Scientist: The target is an addiction module toxin of the RelE/StbE family, from the Parcubacteria group.

Target sequence: MLSVHYHKNFKKQFKRLPKNIQNKFGMKLAAFLSESYSMELNNHSLTGEWRGHRSIDITGDIRAVYKIENETNLLVAIGSHNQLYK

Starting nanobody, numbered sequentially along the chain: QVQLQESGGGLVQPGGSLRLSCAASGRTFSSYAMGWFRQAPGKGREFVASILAELDLTDYTDSVKGRFTISRDNAKNTMYLQMNNLKPEDTATYYCARSLTNVLARRESDMDHWGQGTQVTVSS

Backbone model:
């Protein structure tokens, strides 16, 4: 199991989210640790400017974006579909 | 090398309060998920609460929600568990624990370091 790290950009975006969404992220990340590709996470590769990154669903609209870097799961961004994929 | 030391346990009447402390040495507290587990005689060790300080997230088992509060003081490298409105069923040895996964941890198997435990006894 690869460890998890949080990029400064992720932490900045995360702090701006409502508390209930922050709590949902915590639950989703725990599920990710147990089974990274579980159906509830909708874990999938991204294309375009996010090539080399993956997305997991936090809510119906909120996504967390990560990549594998130096054998770790690095969380790089979190936000709504519109905020992430403009 | 990390060492965890619990303190603050004791004997208390039902309805009373206690605050447990978990002092950590030799590391940055904010870089790890930490938690409290408890073990009653004859039972397995069960999850009580966890905190991920880096994101300021907390989680609790249902039976303690609204009564227990996990917190941290990064300057002192110390985690706390404030236990209010204690009940006889809260009687257990309480352990603090650390996870290297840097994620809110709920399972005993997620933890790689454990304290020695502190006894909490709630009795009339």
């Amino acid at each position: 199991m690869l460890s998890v790290h949080y990029h400064k950009n992720f932490k900045k975006q995360f702090k701006r989210l409502p508390k209930n969404i922050q709590n949902k992220f915590g639950m989703k990340l725990a599920a990710f640790l147990s089974e990274s590709y579980s159906m509830e996470l909708n874990n999938h590769s991204l294309t375009g400017e996010w090539r080399g990154h993956r997305s997991i669903d936090i809510t119906g609209d909120i996504r967390a974006v990560y990549k594998i870097e130096n054998e770790t799961n690095l969380l790089v961004a979190i936000g709504s579909h519109n905020q992430l994929y403009k | 090398q990390v060492q965890l030391q619990e303190s603050g346990g004791g004997l208390v009447q039902p309805g009373g309060s206690l605050r447990l402390s978990c002092a950590a040495s030799g590391r940055t507290f904010s870089s790890y998920a930490m938690g409290w587990f408890r073990q009653a005689p004859g039972k397995g060790r069960e999850f009580v609460a966890s905190i991920l300080a880096e994101l300021d997230l907390t989680d609790y088992t249902d039976s303690v929600k609204g009564r227990f509060t996990i917190s941290r003081d990064n300057a002192k490298n110390t985690m706390y568990l404030q236990m209010n409105n204690l009940k006889p069923e809260d009687t257990a040895t309480y352990y603090c624990a650390r996870s290297l996964t840097n994620v809110l941890a709920r399972r005993e198997s997620d933890m790689d370091h454990w304290g020695q435990g502190t006894q909490v006894t709630v009795s009339s």

Colleague: All the structures and binding effects here are predicted by computation, not measured in a laboratory.

Scientist: Would a design with proline in place of Leu57 and aspartate in place of Asn102 outcompete the starting nanobody?

Colleague: No, it is predicted to lose badly. The binder's Leu57, in CDR2, rests against target Phe14 and Gln22, while Asn102, in CDR3, hydrogen-bonds to target Val4 and Tyr6. The variant has no reliable pose, and either edit could be responsible.

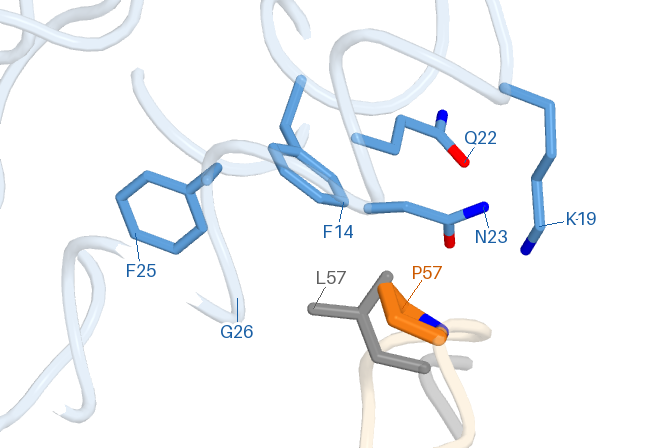
Proline in place of Leu57, overlaid on the earlier pose near target Phe14 and Gln22, with the old side chain gray, the new one orange and target residues blue. The close-ups each come from a single predicted structure, whose polar contacts are dashed; some don't hold up in repeat predictions, and the text doesn't count them.

Scientist: Do lysine in place of Leu100 and alanine in place of Asp110 strengthen binding?

Colleague: Yes, predicted binding strengthens, and this becomes the running best. Neither CDR3 position holds a steady contact before or after, so contacts don't explain the gain, and neither edit can be credited separately.

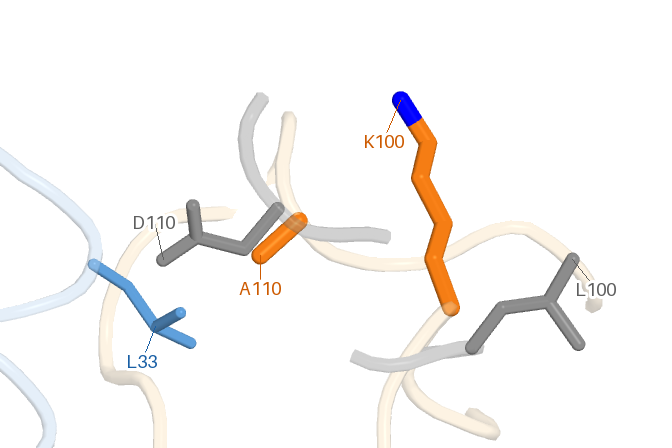
Lysine in place of Leu100 and alanine in place of Asp110, with target Leu33.

Scientist: Up, down or flat: how does aspartate in place of Asn102, by itself, affect binding?

Colleague: Sharply down in the prediction, with no dependable pose. Asn102 hydrogen-bonds to the backbone of target Val4 and uses its own backbone to bond to Tyr6, both on a target strand. Aspartate is similar in size but charged, and its side chain cannot donate a hydrogen bond, so the amide probably matters.

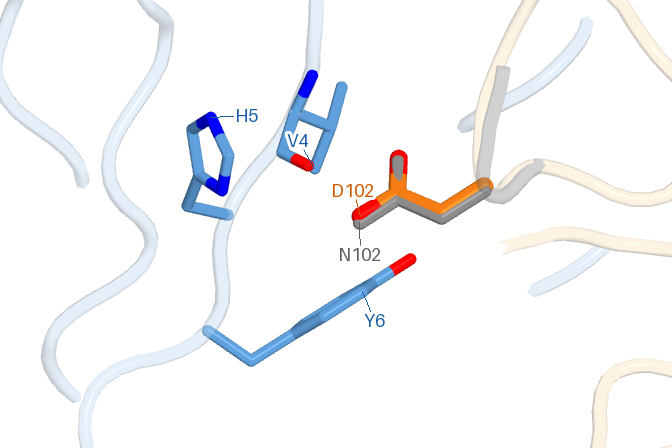
Aspartate in place of Asn102, with target Val4, His5 and Tyr6.

Scientist: Say whether valine in place of Leu57 with methionine in place of Leu104 raises binding.

Colleague: It doesn't; predicted binding falls steeply, leaving the pose uncertain. Leu104, in CDR3, only grazes target Ala30, whereas Leu57 sits against Phe14 and Gln22. The shorter valine is my suspect, though this design doesn't isolate it.

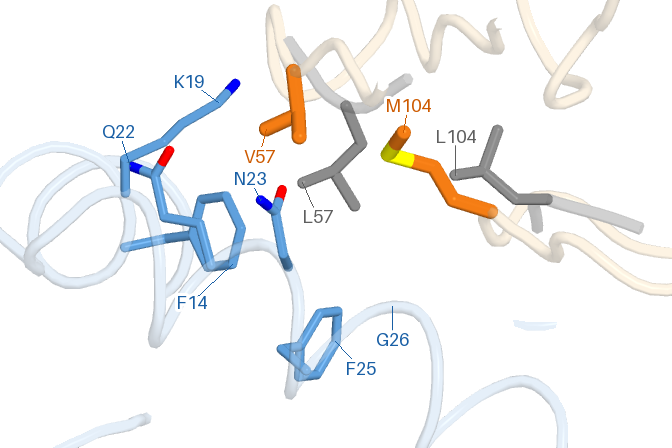
Valine in place of Leu57 and methionine in place of Leu104, with target Phe14, Gln22 and Gly26.

Scientist: Do methionine in place of Leu55 and valine in place of Leu57 give better affinity than the running best?

Colleague: No, far poorer predicted affinity, and no clear pose. Leu55, in CDR2, nestles among target Tyr6, Phe10, Lys11, Phe14 and Phe25, with Leu57 sharing Phe14. Both replacements are hydrophobic, so that property alone seems insufficient for this largely aromatic patch.

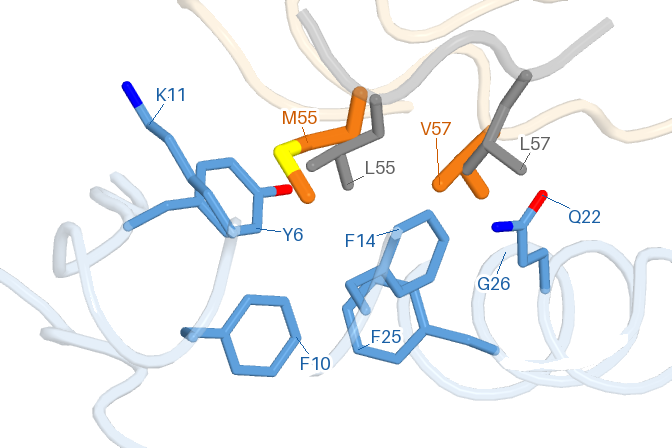
Methionine in place of Leu55 and valine in place of Leu57, with target Tyr6, Phe10, Phe14 and Phe25.

Scientist: Would a design with valine in place of Glu54 and isoleucine in place of Leu55 bind less well?

Colleague: Yes, much less well, as modelled. Valine at CDR2 position 54 still meets target Tyr6 and Lys11 but cannot make glutamate's salt bridge to Lys11. Isoleucine keeps Tyr6, Phe14 and Phe25 but loses Phe10 and Lys11. The binder's Asp56 also loses its backbone hydrogen bond to target Lys19, and Leu57 slips off Phe14.

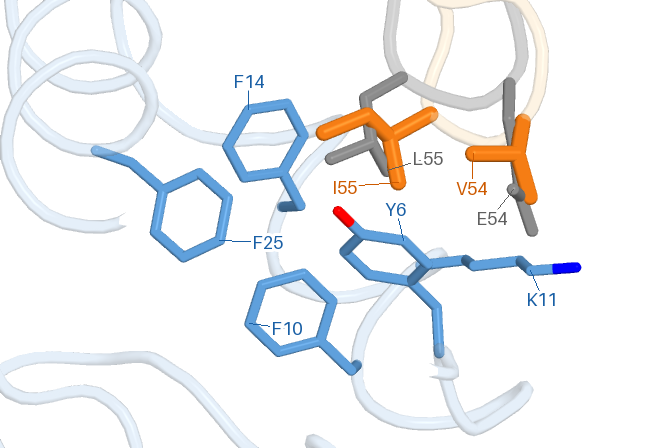
Valine in place of Glu54 and isoleucine in place of Leu55, with target Tyr6, Phe10, Lys11 and Phe14.

Scientist: Would valine in place of Leu55, alone, outcompete the running best?

Colleague: No, it is expected to lose heavily, and its pose is unresolved. Valine is shorter and branches next to the backbone, so it probably cannot fill leucine's space among the target's aromatic rings.

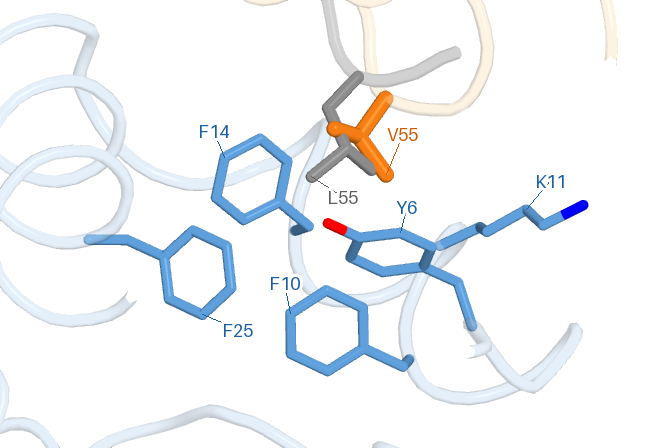
Valine in place of Leu55, with target Tyr6, Phe10, Phe14 and Phe25.

Scientist: Does asparagine in place of Leu55 strengthen binding?

Colleague: No, computed binding gets much weaker, again without a trustworthy pose. Asparagine roughly matches leucine's outline but would put a polar amide against those rings. The site appears to need both leucine's shape and its hydrophobicity.

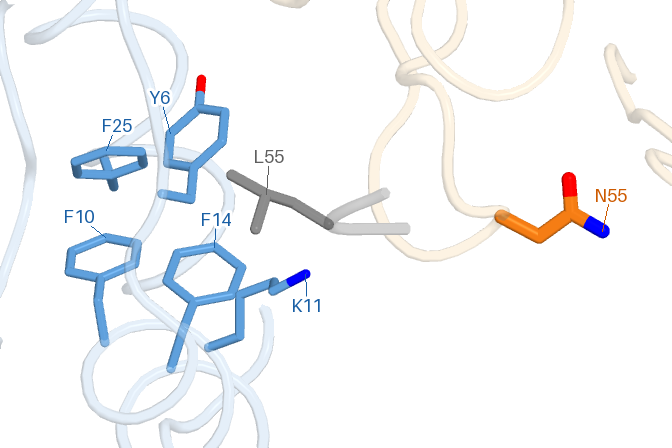
Asparagine in place of Leu55, overlaid on the earlier pose near target Tyr6, Phe10, Phe14 and Phe25.

Scientist: With tryptophan in place of both Thr101 and Asn102, is binding up, down or flat?

Colleague: Far down, by prediction, and no convincing pose emerges. Thr101, in CDR3, has no steady contact in the running best, but Asn102 bonds to target Val4 and Tyr6. The bulky rings may crowd that strand, besides removing the amide.

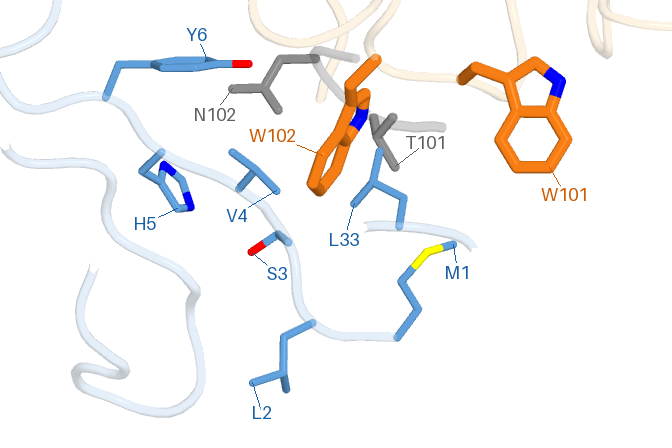
Tryptophan in place of Thr101 and Asn102, with target Val4, Tyr6 and Leu33.

Scientist: Say whether asparagine in place of Ala105 raises binding.

Colleague: It does in the prediction, making this the running best. Alanine at this CDR3 position has no steady contact, while asparagine just reaches Ala30 on a target helix. The extra reach may help, though so light a touch is only a partial explanation.

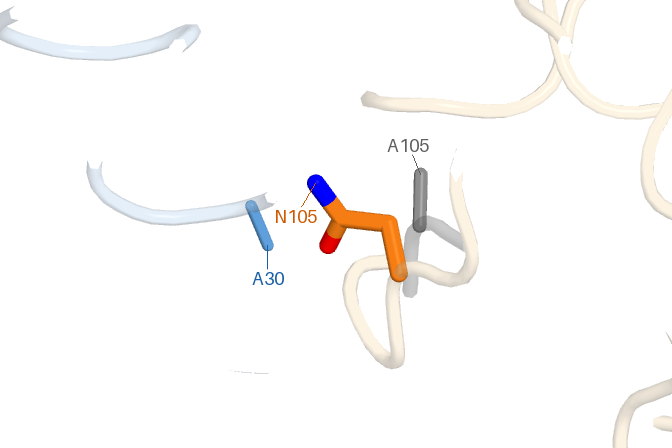
Asparagine in place of Ala105, with target Ala30.

Scientist: Does serine in place of Leu57 give better affinity?

Colleague: No, the modelled affinity is far poorer. Leucine lies against target Phe14 and Gln22, whereas serine merely brushes Phe14 and Lys19. The binder's Leu55 also loses target Lys11. This single edit suggests that position 57 needs leucine's nonpolar bulk, perhaps to seat the loop as well.

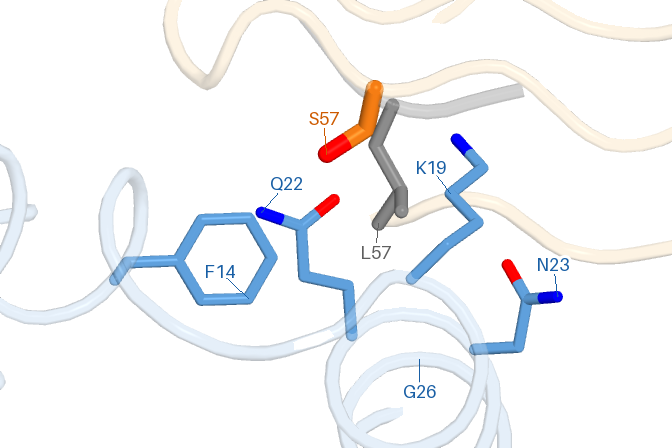
Serine in place of Leu57, with target Phe14, Lys19 and Gln22.

Scientist: Would a design with glutamate in place of both Leu57 and Asn102 bind less well?

Colleague: Yes, it is predicted to bind far less well, with no settled pose. One charge would replace the leucine against target Phe14, and the other the amide beside target Val4. Either could plausibly disrupt the interface.

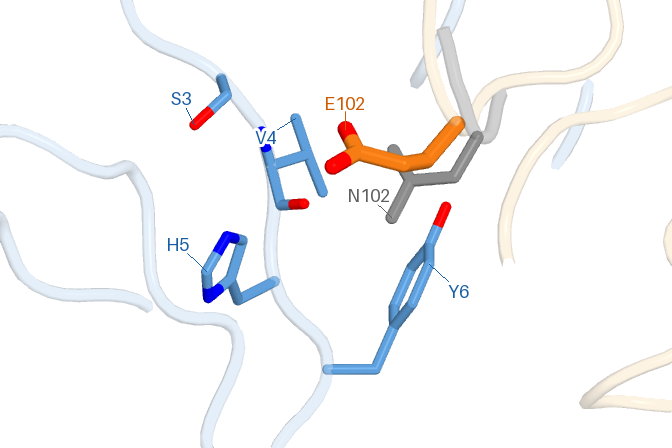
Glutamate in place of Asn102, overlaid on the earlier pose near target Val4, His5 and Tyr6.

Scientist: Would isoleucine in place of Leu104 with alanine in place of Asp112 outcompete the running best?

Colleague: Yes, it is expected to, and both edits carry forward. Isoleucine skims target Gly26 and Ala30 just as leucine does, and position 112, also in CDR3, has no steady contact either way. However, the binder's Asn102 now packs against target Val4, and Asn105 against Ala30. The loop may sit more snugly, through either edit or both.

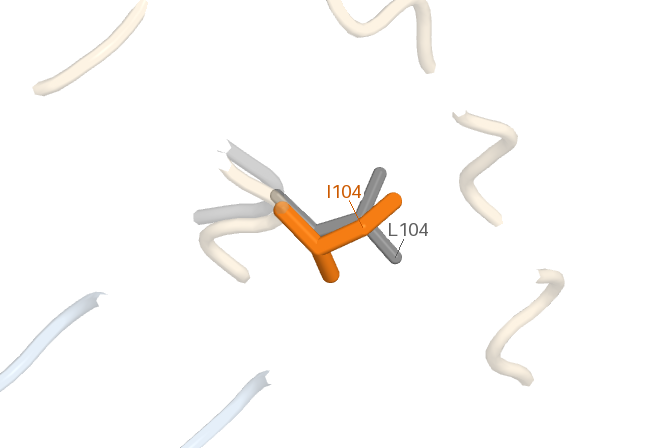
Isoleucine in place of Leu104, with no target residue close enough to be drawn.

Scientist: Does aspartate in place of Glu54 strengthen binding?

Colleague: No, predicted binding gets weaker. Aspartate keeps the charge but is a carbon shorter. It loses the salt bridge to target Lys11 and only grazes that residue and Tyr6, while the binder's Leu55 loses Lys11 too. Reach seems to matter along with charge.

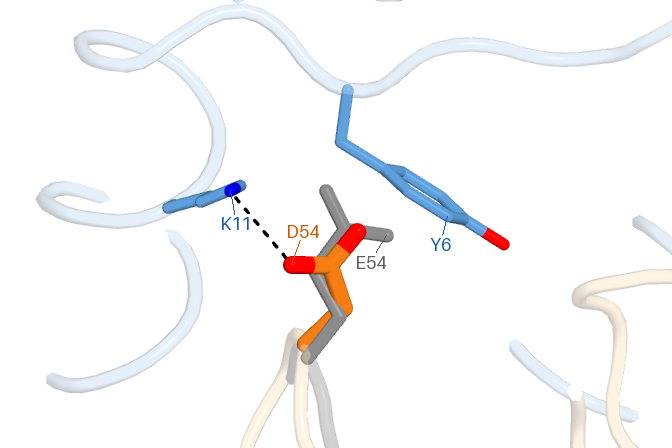
Aspartate in place of Glu54, with target Tyr6 and Lys11.

Scientist: Up, down or flat for asparagine in place of Asp56?

Colleague: About flat, as computed, so the running best keeps aspartate. This CDR2 residue makes only glancing contact with target Lys19 at this stage, and asparagine makes no steady contact. Its charge apparently contributes little.

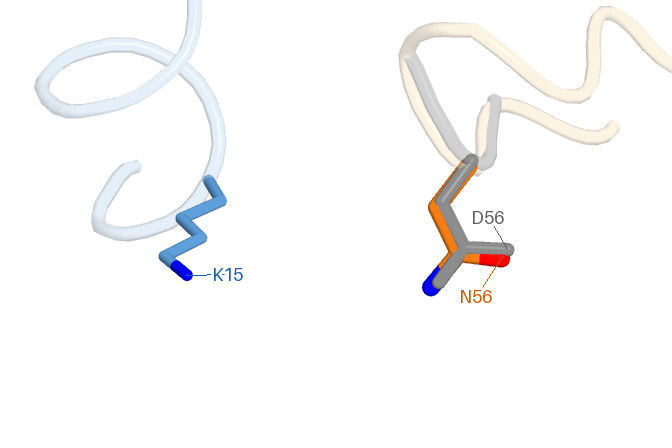
Asparagine in place of Asp56, with target Lys15.

Scientist: Say whether threonine in place of Leu57 with isoleucine in place of Thr101 raises binding.

Colleague: It doesn't; it greatly lowers predicted binding. Threonine at 57 keeps target Phe14 but loses Gln22. Thr101 rests on target Leu33 in the running best, and isoleucine hardly reaches it. The binder's Val103 and Asn105 also come off target Ala30, so both loops lose contact.

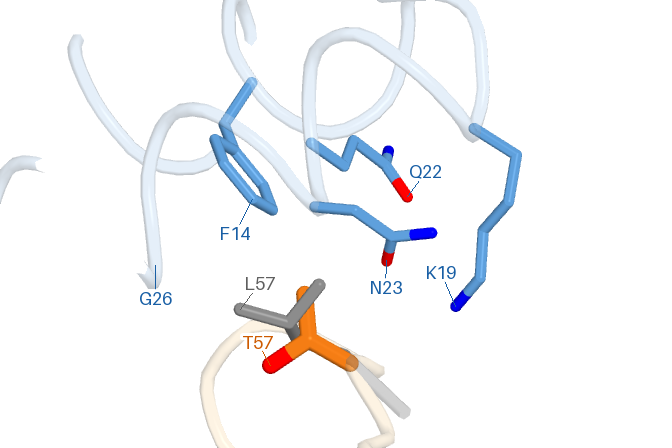
Threonine in place of Leu57, with target Phe14 and Gln22.

Scientist: Do tyrosine in place of Leu52 and valine in place of Ile104 give better affinity?

Colleague: No, much poorer affinity is predicted. Tyrosine, in CDR2, still lies against target Tyr6, and valine still skims Gly26 and Ala30. The losses are elsewhere: the binder's Glu54 leaves Tyr6, Thr101 leaves Leu33, and Val103 leaves Ala30. The larger ring might shift the binder, but the edits aren't separated.

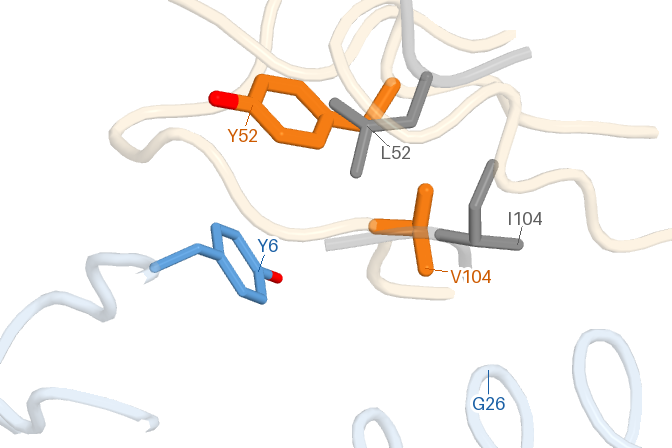
Tyrosine in place of Leu52 and valine in place of Ile104, with target Tyr6 and Gly26.

Scientist: Which design is best overall?

Colleague: The one carrying Lys100, Ile104, Asn105, Ala110 and Ala112, all in CDR3. It is predicted to bind far better than the start, with a confidently modelled interface.

Final sequence: QVQLQESGGGLVQPGGSLRLSCAASGRTFSSYAMGWFRQAPGKGREFVASILAELDLTDYTDSVKGRFTISRDNAKNTMYLQMNNLKPEDTATYYCARSKTNVINRRESAMAHWGQGTQVTVSS

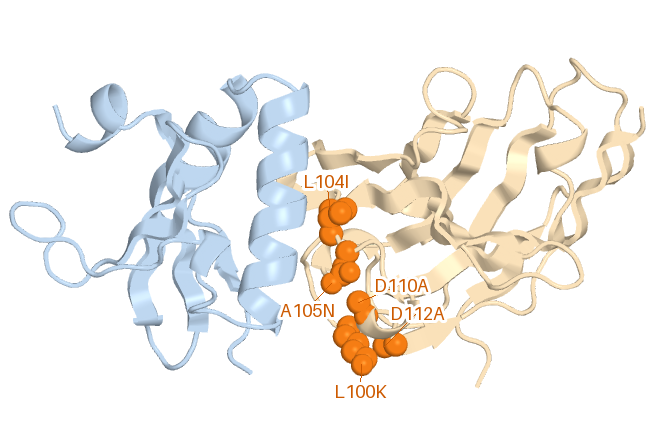
The final complex, with the target pale blue, the binder pale orange and side chains that differ from the start as orange spheres.

Scientist: What does this target want from a binder?

Colleague: In CDR2, the predictions favor leucine at 55 against target Tyr6, Phe10 and Phe14, leucine at 57 against Phe14 and Gln22, and glutamate at 54, long enough to pair with Lys11. In CDR3, they favor asparagine at 102, hydrogen-bonded to the target strand at Val4 and Tyr6.

The best design also sets Leu52 against target Tyr6, Thr101 against Leu33, and the hydrophobic Val103 against Val4, Leu29, Ala30 and Leu33, though none of these is edited alone. The predicted gains come from CDR3 positions with little or no initial contact, including asparagine at 105, which reaches target Ala30. The predictions argue against smaller or polar residues at 55 and 57, a shorter acid at 54, and a negative charge at 102.